User: The binder covers a mostly helical surface of a bacterial transcriptional activator domain-containing protein from Bacillales. What does that surface offer?

Target: MWAESERQRLQLQWVQTAVKVVDWYYANDEWDKAITLCLDICHRYPLEEEAYFFLMKIFADMGRHSSVHKQYDQLTSVLWNELQEQPNPAITEWYQLWKQKNKE

Starting nanobody, numbered sequentially along the chain: EVQLVESGGGLVQPGGSLRLSCAASDYSLSIFFMGWYRQAPGKGREFVAAISPFGVTGYADSVKGRFTISRDNSKNTVYLQMNSLRAEDTAVYYCAADLTRSRGNKYWGQGTQVTVSS

A model of the two together, with the target as the first chain:
């Protein structure tokens, strides 16, 4: 339990840092680098919701609407299949607002 | 519709401080790219500060070092701490929320007046 607790703490710290780097890349028009890092996060930690959420925001800003839907569906499926859980309510709220504004 | 309410404006002497607040009741602000803008009489609306959903901040050159944008998700509120206020900071300050960084339609608050005068 000691080693597992420390591992979880280091994982959380890494993900939090990586997401801030993604946001920096996005803010500086380094879109390919932002997407690549998000995909790396999803590959390493398939249940880390923030990476999917960031991809949704990036694809939405790029106008790639089908990719937004695909990322939300993938997140929902992974959480249900692995944890029998729904996405964080904030992500669902964002997605519903985004759909409303884009009439998708 | 996201409804934003600004507060905390007022009259202050040069060199003084104010803290503006932006709150919403119907939606979590944590999902938005949040920003502060201002409009002086006879001028266009200009960018002041922004904070991403992940905490990355940006500032207009005219306010760097004096203003700080922050977010308190537990209170569903975004703040603008304004220090070392100058007469040229006099404006109506608006809070804005956007679902994306650049393409989304912004939701705007009604504005709060900040007046810096001796």
């Amino acid at each position: 339990m000691w080693a597992e607790s420390e591992r979880q703490r280091l994982q959380l710290q890494w993900v939090q840092t990586a997401v801030k780097v993604v946001d920096w890349y996005y803010a500086n028009d380094e879109w390919d680098k932002a997407i690549t890092l998000c995909l790396d996060i999803c590959h390493r930690y398939p249940l880390e919701e923030e990476a999917y959420f960031f991809l949704m925001k990036i694809f939405a800003d790029m106008g790639r609407h089908s990719s937004v839907h695909k990322q939300y569906d993938q997140l929902t499926s992974v959480l249900w299949n692995e944890l029998q859980e729904q996405p964080n309510p904030a992500i669902t709220e964002w997605y519903q607002l985004w759909k409303q504004k884009n009439k998708e | 519709e996201v409804q934003l309410v600004e507060s905390g404006g007022g009259l202050v002497q040069p060199g003084g401080s104010l803290r503006l607040s932006c709150a919403a009741s119907d939606y979590s602000l944590s999902i938005f790219f949040m920003g502060w803008y201002r409009q002086a009489p006879g001028k266009g609306r200009e960018f002041v500060a922004a904070i991403s959903p992940f905490g990355v901040t940006g500032y207009a050159d005219s306010v760097k070092g004096r203003f700080t944008i922050s977010r308190d998700n537990s209170k569903n509120t975004v703040y603008l701490q304004m220090n070392s206020l100058r007469a040229e900071d006099t404006a109506v300050y608006y809070c804005a929320a956007d679902l994306t960084r650049s393409r989304g339609n912004k939701y705007w608050g009604q504005g709060t007046q900040v007046t810096v005068s001796s």

Reply: It mixes aromatic and aliphatic side chains with charged ones. Binder CDR1 lies by target A90, W94 and L97, CDR2 by target D23 and F54, and CDR3 reaches from target Y26 across D61 to W98 and K101. All structures and binding effects here are computed, with nothing measured in an experiment.

User: Take I31Q, F54M, L99A and R101N. Binder I31 contacts target F53 and W94, binder F54 meets V19 and D23, L99 lies against W94, L97 and W98, and R101 against Y26 and A27.

Reply: Predicted binding is reduced, and the variant has no reliable placement. Losing hydrophobic bulk in several loops may be responsible. The starting design remains the reference.

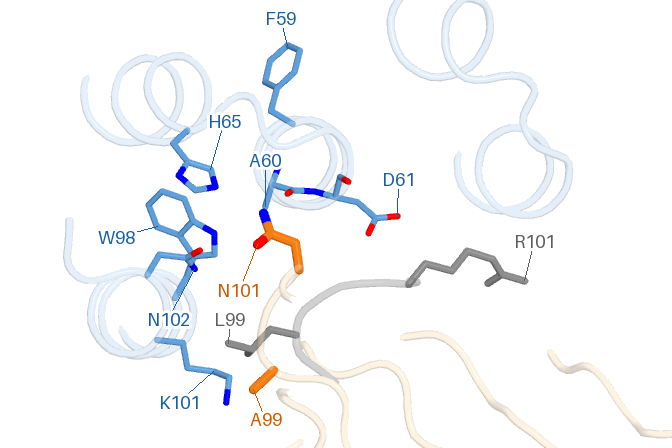
R101N and L99A overlaid on the earlier pose near target D61 and W98, with old side chains gray, new ones orange and target residues blue. The close-ups each come from a single predicted structure, whose polar contacts are dashed; the discussion ignores those that don't recur across predictions.

User: What about S28G in CDR1, where serine only grazes target E93?

Reply: It ranks about the same and is not kept. Glycine makes no lasting contact, so the serine probably contributes little.

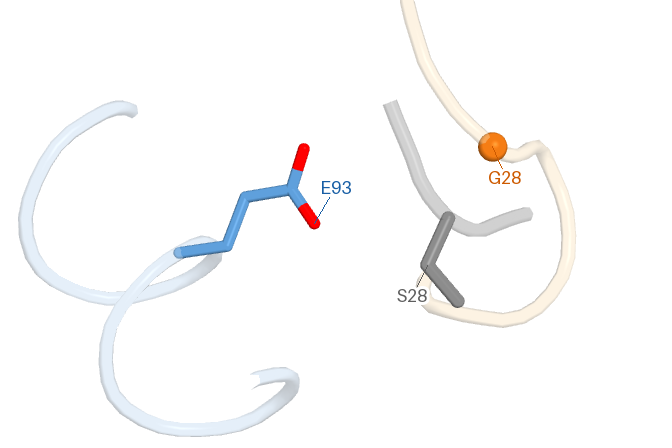
S28G beside target E93.

User: In CDR3, try R103G, N105Y and K106Y. R103 hydrogen-bonds to target D61 through its backbone, N105 touches target K101, and K106 has no regular partner.

Reply: Predicted binding is improved, making this the reference. Y105 rests against target A60, W98 and K101 and hydrogen-bonds to W98. G103 loses contact, while Y106 just brushes target K101. The added aromatic surface at 105 is a plausible cause, though the mutations are not separated.

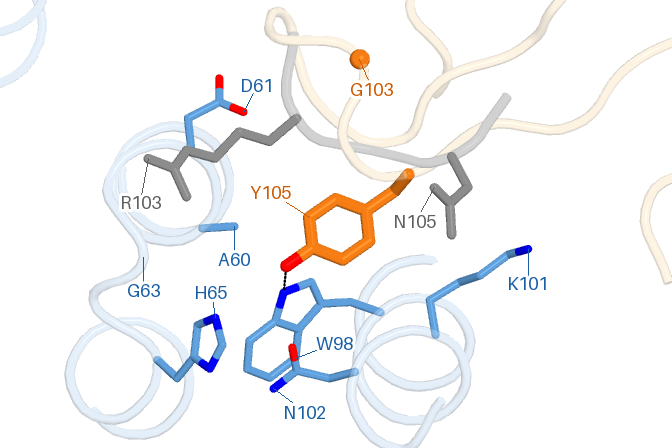
N105Y and R103G near target A60, D61, W98 and K101.

User: And S52I, F54G, Y105R and Y106F? S52 hydrogen-bonds to target D23, binder F54 covers target V19, D23 and F54, and the tyrosines sit as just described.

Reply: The variant ranks far worse, with no dependable pose. It removes a hydroxyl partner for D23 and rings from both ends of the interface, any of which could matter.

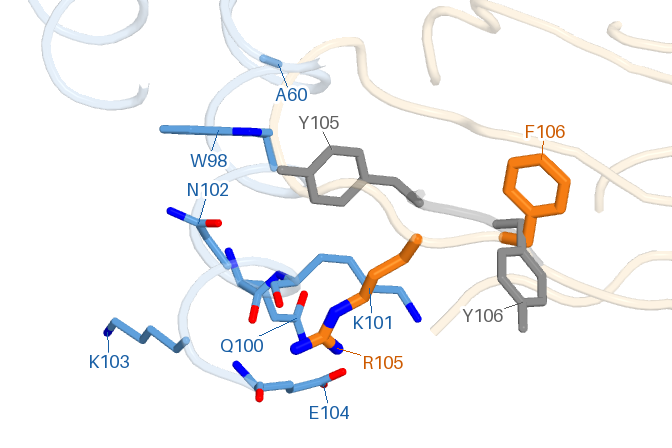
Y105R and Y106F overlaid on the earlier pose near target W98 and K101.

User: Consider V56Q, R101Q and S102Y. V56 touches target D23, W24 and A27, R101 forms a salt bridge with target D29, and the S102 backbone binds target D61.

Reply: Predicted binding is greatly reduced. Q56 hydrogen-bonds to target D23, Q101 and Y102 to D29, and Y102 also meets W31. These contacts apparently cannot replace the salt bridge and the valine's nonpolar packing.

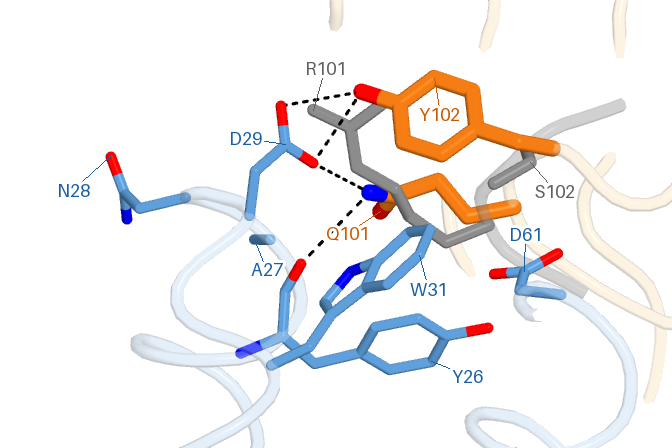
R101Q and S102Y near target Y26, D29, W31 and D61.

User: How do F33I, V56S and Y107F fare? F33 contacts target Y26, V56 the W24 and A27 patch, and Y107 target K101.

Reply: They rank far worse, and the binder's position is uncertain. Each trims a contacting side chain, so the cost could lie with any of them.

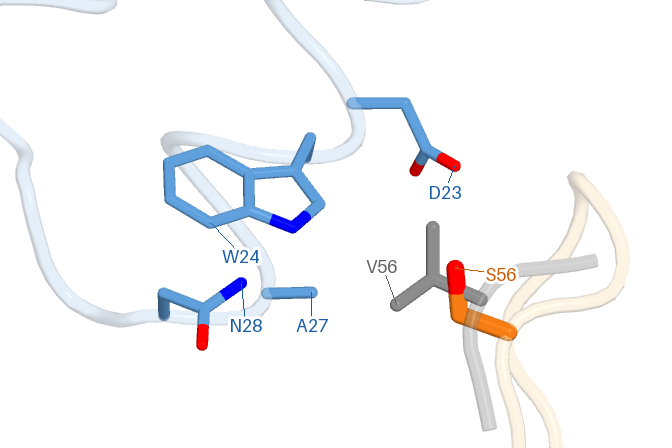
V56S near target D23, W24 and A27.

User: What does P53Y do? This CDR2 proline only skims target D23 and K57.

Reply: Predicted binding is greatly improved, and the variant becomes the reference. Y53 nestles against target Y26, F54 and K57, while the backbones of binder residues 53 and 54 hydrogen-bond to target D23. The ring probably fills space that proline leaves empty, and replacing proline also frees a backbone NH.

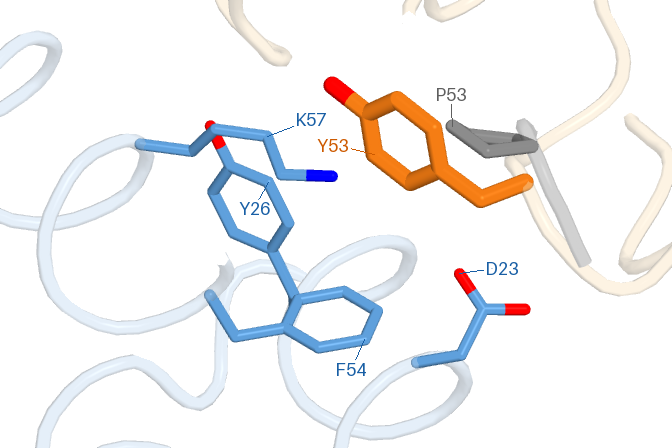
P53Y among target D23, Y26, F54 and K57.

User: And L29I, at a CDR1 position without regular target contact?

Reply: Predicted binding is essentially unchanged, so leucine stays. Isoleucine does not engage the target either.

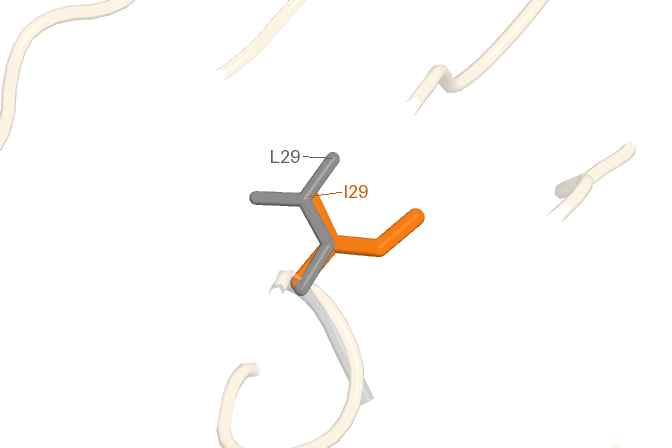
L29I, with no target residue close enough to draw.

User: Now I31L, Y53W, R101K and S102T. I31 touches target F53, A90 and W94, and Y53 lies by Y26, F54 and K57. R101 pairs with target D29, and S102 with D61.

Reply: This ranks better and is the new reference. W53 retains the ring's neighbors, binder K101 the salt bridge, and T102 the bonds to D61, while L31 keeps only A90. Binder G103 gains a backbone bond to target D61, and Y105 bonds to the target A60 backbone. Conservative changes may refine the fit, but none can be credited individually.

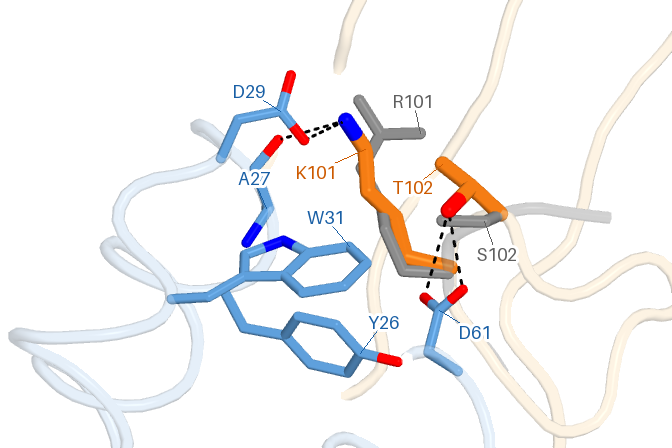
R101K and S102T near target Y26, D29 and D61.

User: What of L31V, L99K, T100K and Y107W? L31 meets target A90, L99 the W94, L97 and W98 cluster, T100 target K57, A60 and D61, and Y107 target K101.

Reply: Predicted binding is sharply reduced, with no trustworthy pose. Lysine at 99 would put charge in a hydrophobic cluster, and at 100 it might be repelled by target K57.

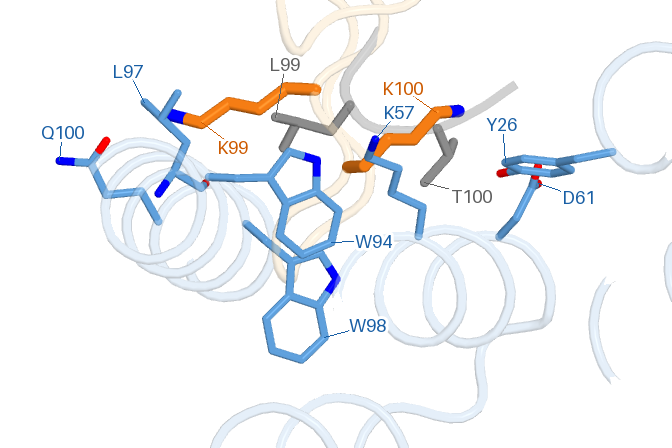
T100K and L99K overlaid on the earlier pose near target K57, D61 and W94.

User: Take F32T, W53Y, Y105H and Y107K. F32 touches target L97, W53 target Y26, F54 and K57, Y105 target A60 and W98, and Y107 target K101.

Reply: The variant ranks far worse and finds no settled placement. Tyrosine serves well at 53 in an earlier reference, so suspicion falls on the aromatic surface lost at the other positions.

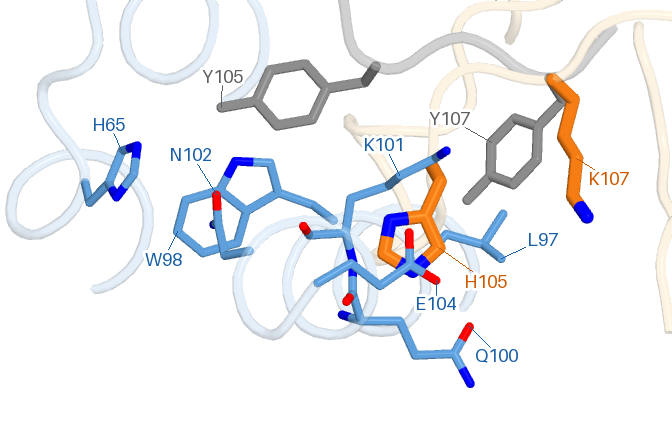
Y105H and Y107K overlaid on the earlier pose near target L97, W98 and K101.

User: What about Y107Q alone, replacing the ring against target K101?

Reply: Predicted binding is greatly reduced. Glutamine hardly reaches that lysine, binder Y105 loses target A60, and binder V2 loses target L97, despite gains elsewhere at target E93 and D61. The ring likely both covers the lysine and steadies its neighbors.

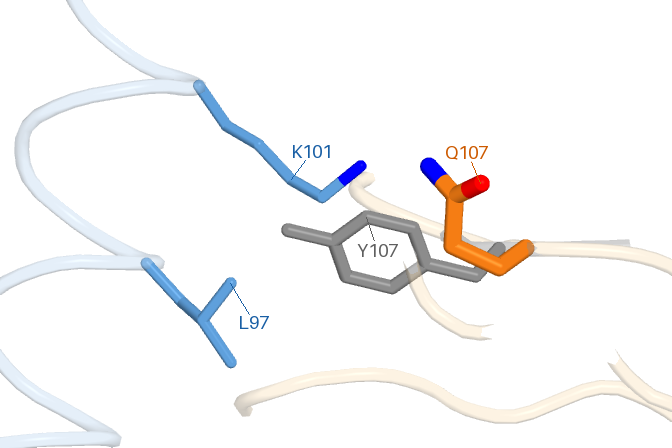
Y107Q near target L97 and K101.

User: Try G55K, L99Y and G103N. G55 grazes target D23, L99 lies against target W94, L97 and W98, and the G103 backbone binds target D61.

Reply: It ranks far worse, without a credible pose. Tyrosine may crowd the leucine's site, or the loops may need their flexible glycines.

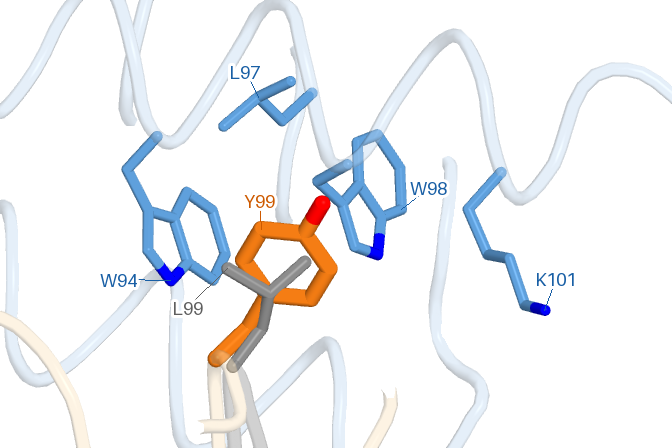
L99Y near target W94, L97 and W98.

User: And S52D, L99T, T100Y and Y106R? S52 bonds to target D23, L99 meets W94, T100 sits by K57 and D61, and the Y106 backbone bonds to target K101.

Reply: Predicted binding is much reduced, and no pose is reliable. Aspartate at 52 would face another acid, while threonine offers less nonpolar surface at 99. Both are plausible penalties.

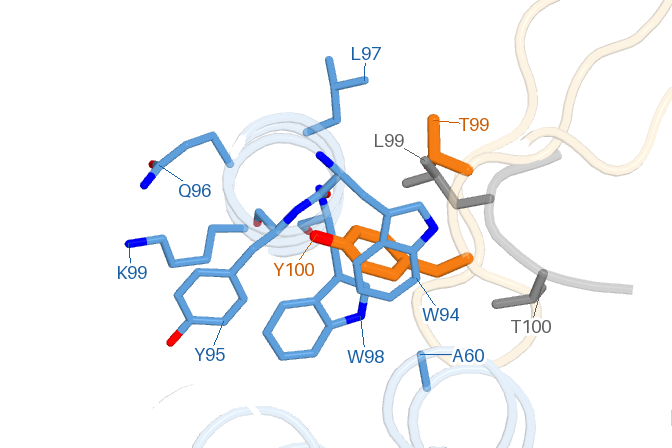
T100Y and L99T overlaid on the earlier pose near target A60, W94 and W98.

User: Consider L31T, L99S, T100D and Y107G. The old residues contact target A90, W94, D61 and K101, respectively.

Reply: These rank far worse, leaving the placement uncertain. They strip hydrophobic surface and bring an acid beside target D61. The effect of Y107Q suggests that losing the ring could suffice.

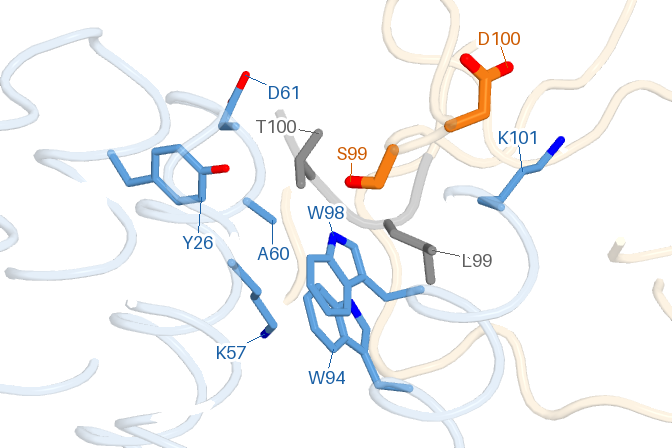
L99S and T100D overlaid on the earlier pose near target D61, W94 and W98.

User: What happens with Y27T, S52R, T100Q and Y105I? Y27 touches target L97, S52 bonds to D23, T100 meets K57, A60 and D61, and Y105 spans A60, W98 and target K101.

Reply: Predicted binding is greatly reduced. T27 hydrogen-bonds to target E93, and Q100 to A60 and N102. However, R52 touches target A27 instead of pairing with D23, I105 retains only target K101, and binder F54 loses its backbone bond to D23. The new polar contacts seem poor compensation.

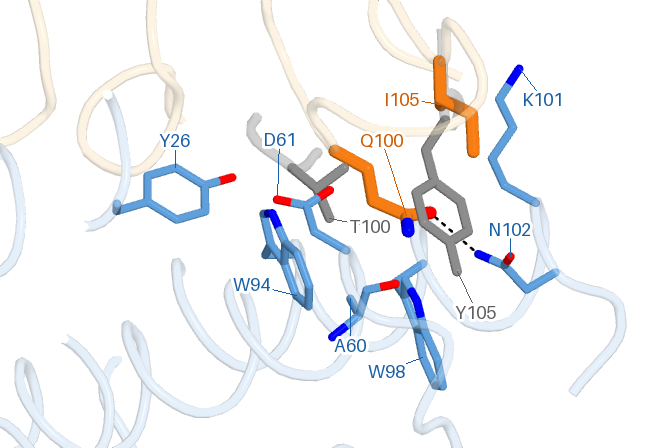
T100Q and Y105I near target A60, W98, K101 and N102.

User: How about F32Y, W53T, F54G and K101R? F32 meets target L97, W53 and binder F54 both touch target F54, and binder K101 pairs with target D29.

Reply: The variant ranks far worse, with no convincing pose. Arginine makes the same salt bridge in earlier references, so removing the CDR2 rings is the likelier cause.

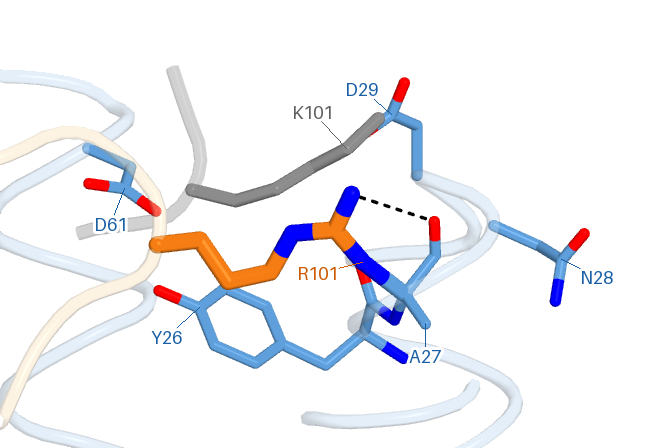
K101R near target Y26, A27 and D29.

User: Take L31F, S52P and Y107H, where the old residues contact target A90, D23 and K101, respectively.

Reply: Predicted binding is strongly reduced, and the pose is unresolved. Proline cannot supply serine's hydrogen bond and histidine offers a smaller ring, though their separate effects are unknown.

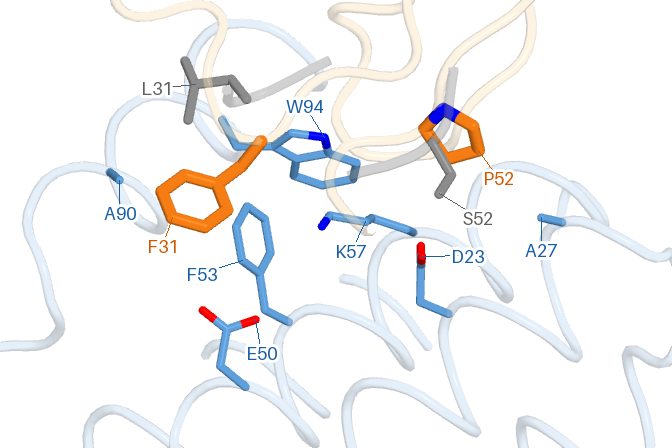
L31F and S52P overlaid on the earlier pose near target D23, F53 and A90.

User: And L99F, K101Q and Y107T? L99 lies against target W94, L97 and W98, binder K101 pairs with target D29, and Y107 covers target K101.

Reply: It ranks far worse and lacks a dependable placement. The lost charge and the lost ring at 107 could each explain this, so phenylalanine at 99 cannot be judged alone.

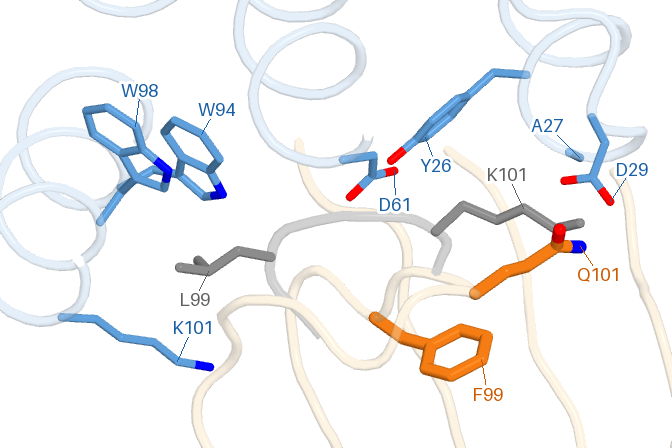
K101Q and L99F near target D29, W94 and W98.

User: Which design is best overall?

Reply: The reference carrying I31L, P53W, R101K, S102T, R103G, N105Y and K106Y ranks far better than the start and has a confidently predicted interface.

Its sequence: EVQLVESGGGLVQPGGSLRLSCAASDYSLSLFFMGWYRQAPGKGREFVAAISWFGVTGYADSVKGRFTISRDNSKNTVYLQMNSLRAEDTAVYYCAADLTKTGGYYYWGQGTQVTVSS

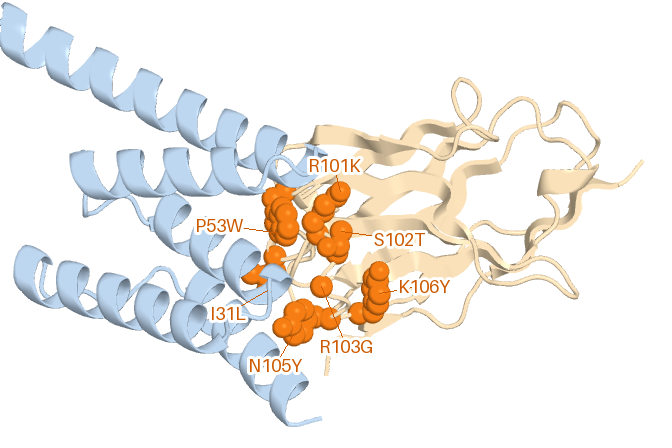
The final complex, with the target pale blue, the binder pale orange and side chains differing from the start as orange spheres.

User: What does this target want from a binder?

Reply: The predictions favor a large aromatic at binder 53, against target Y26, F54 and K57, and tyrosine at 107, against target K101. Those have the clearest evidence, from single mutations.

Combined mutations suggest keeping binder F54 by target V19, L99 against target W94, L97 and W98, and Y105 across target A60 and W98. The target's acids appear to suit serine at binder 52 for D23, lysine or arginine at binder 101 for D29, and serine or threonine at binder 102, plus backbone bonds, for D61. Binder 28 and 29 tolerate the small changes tried.

The predictions discourage removing contacting rings, placing acids beside target D23 or D61, putting charge into the tryptophan cluster, and trading close packing for scattered hydrogen bonds.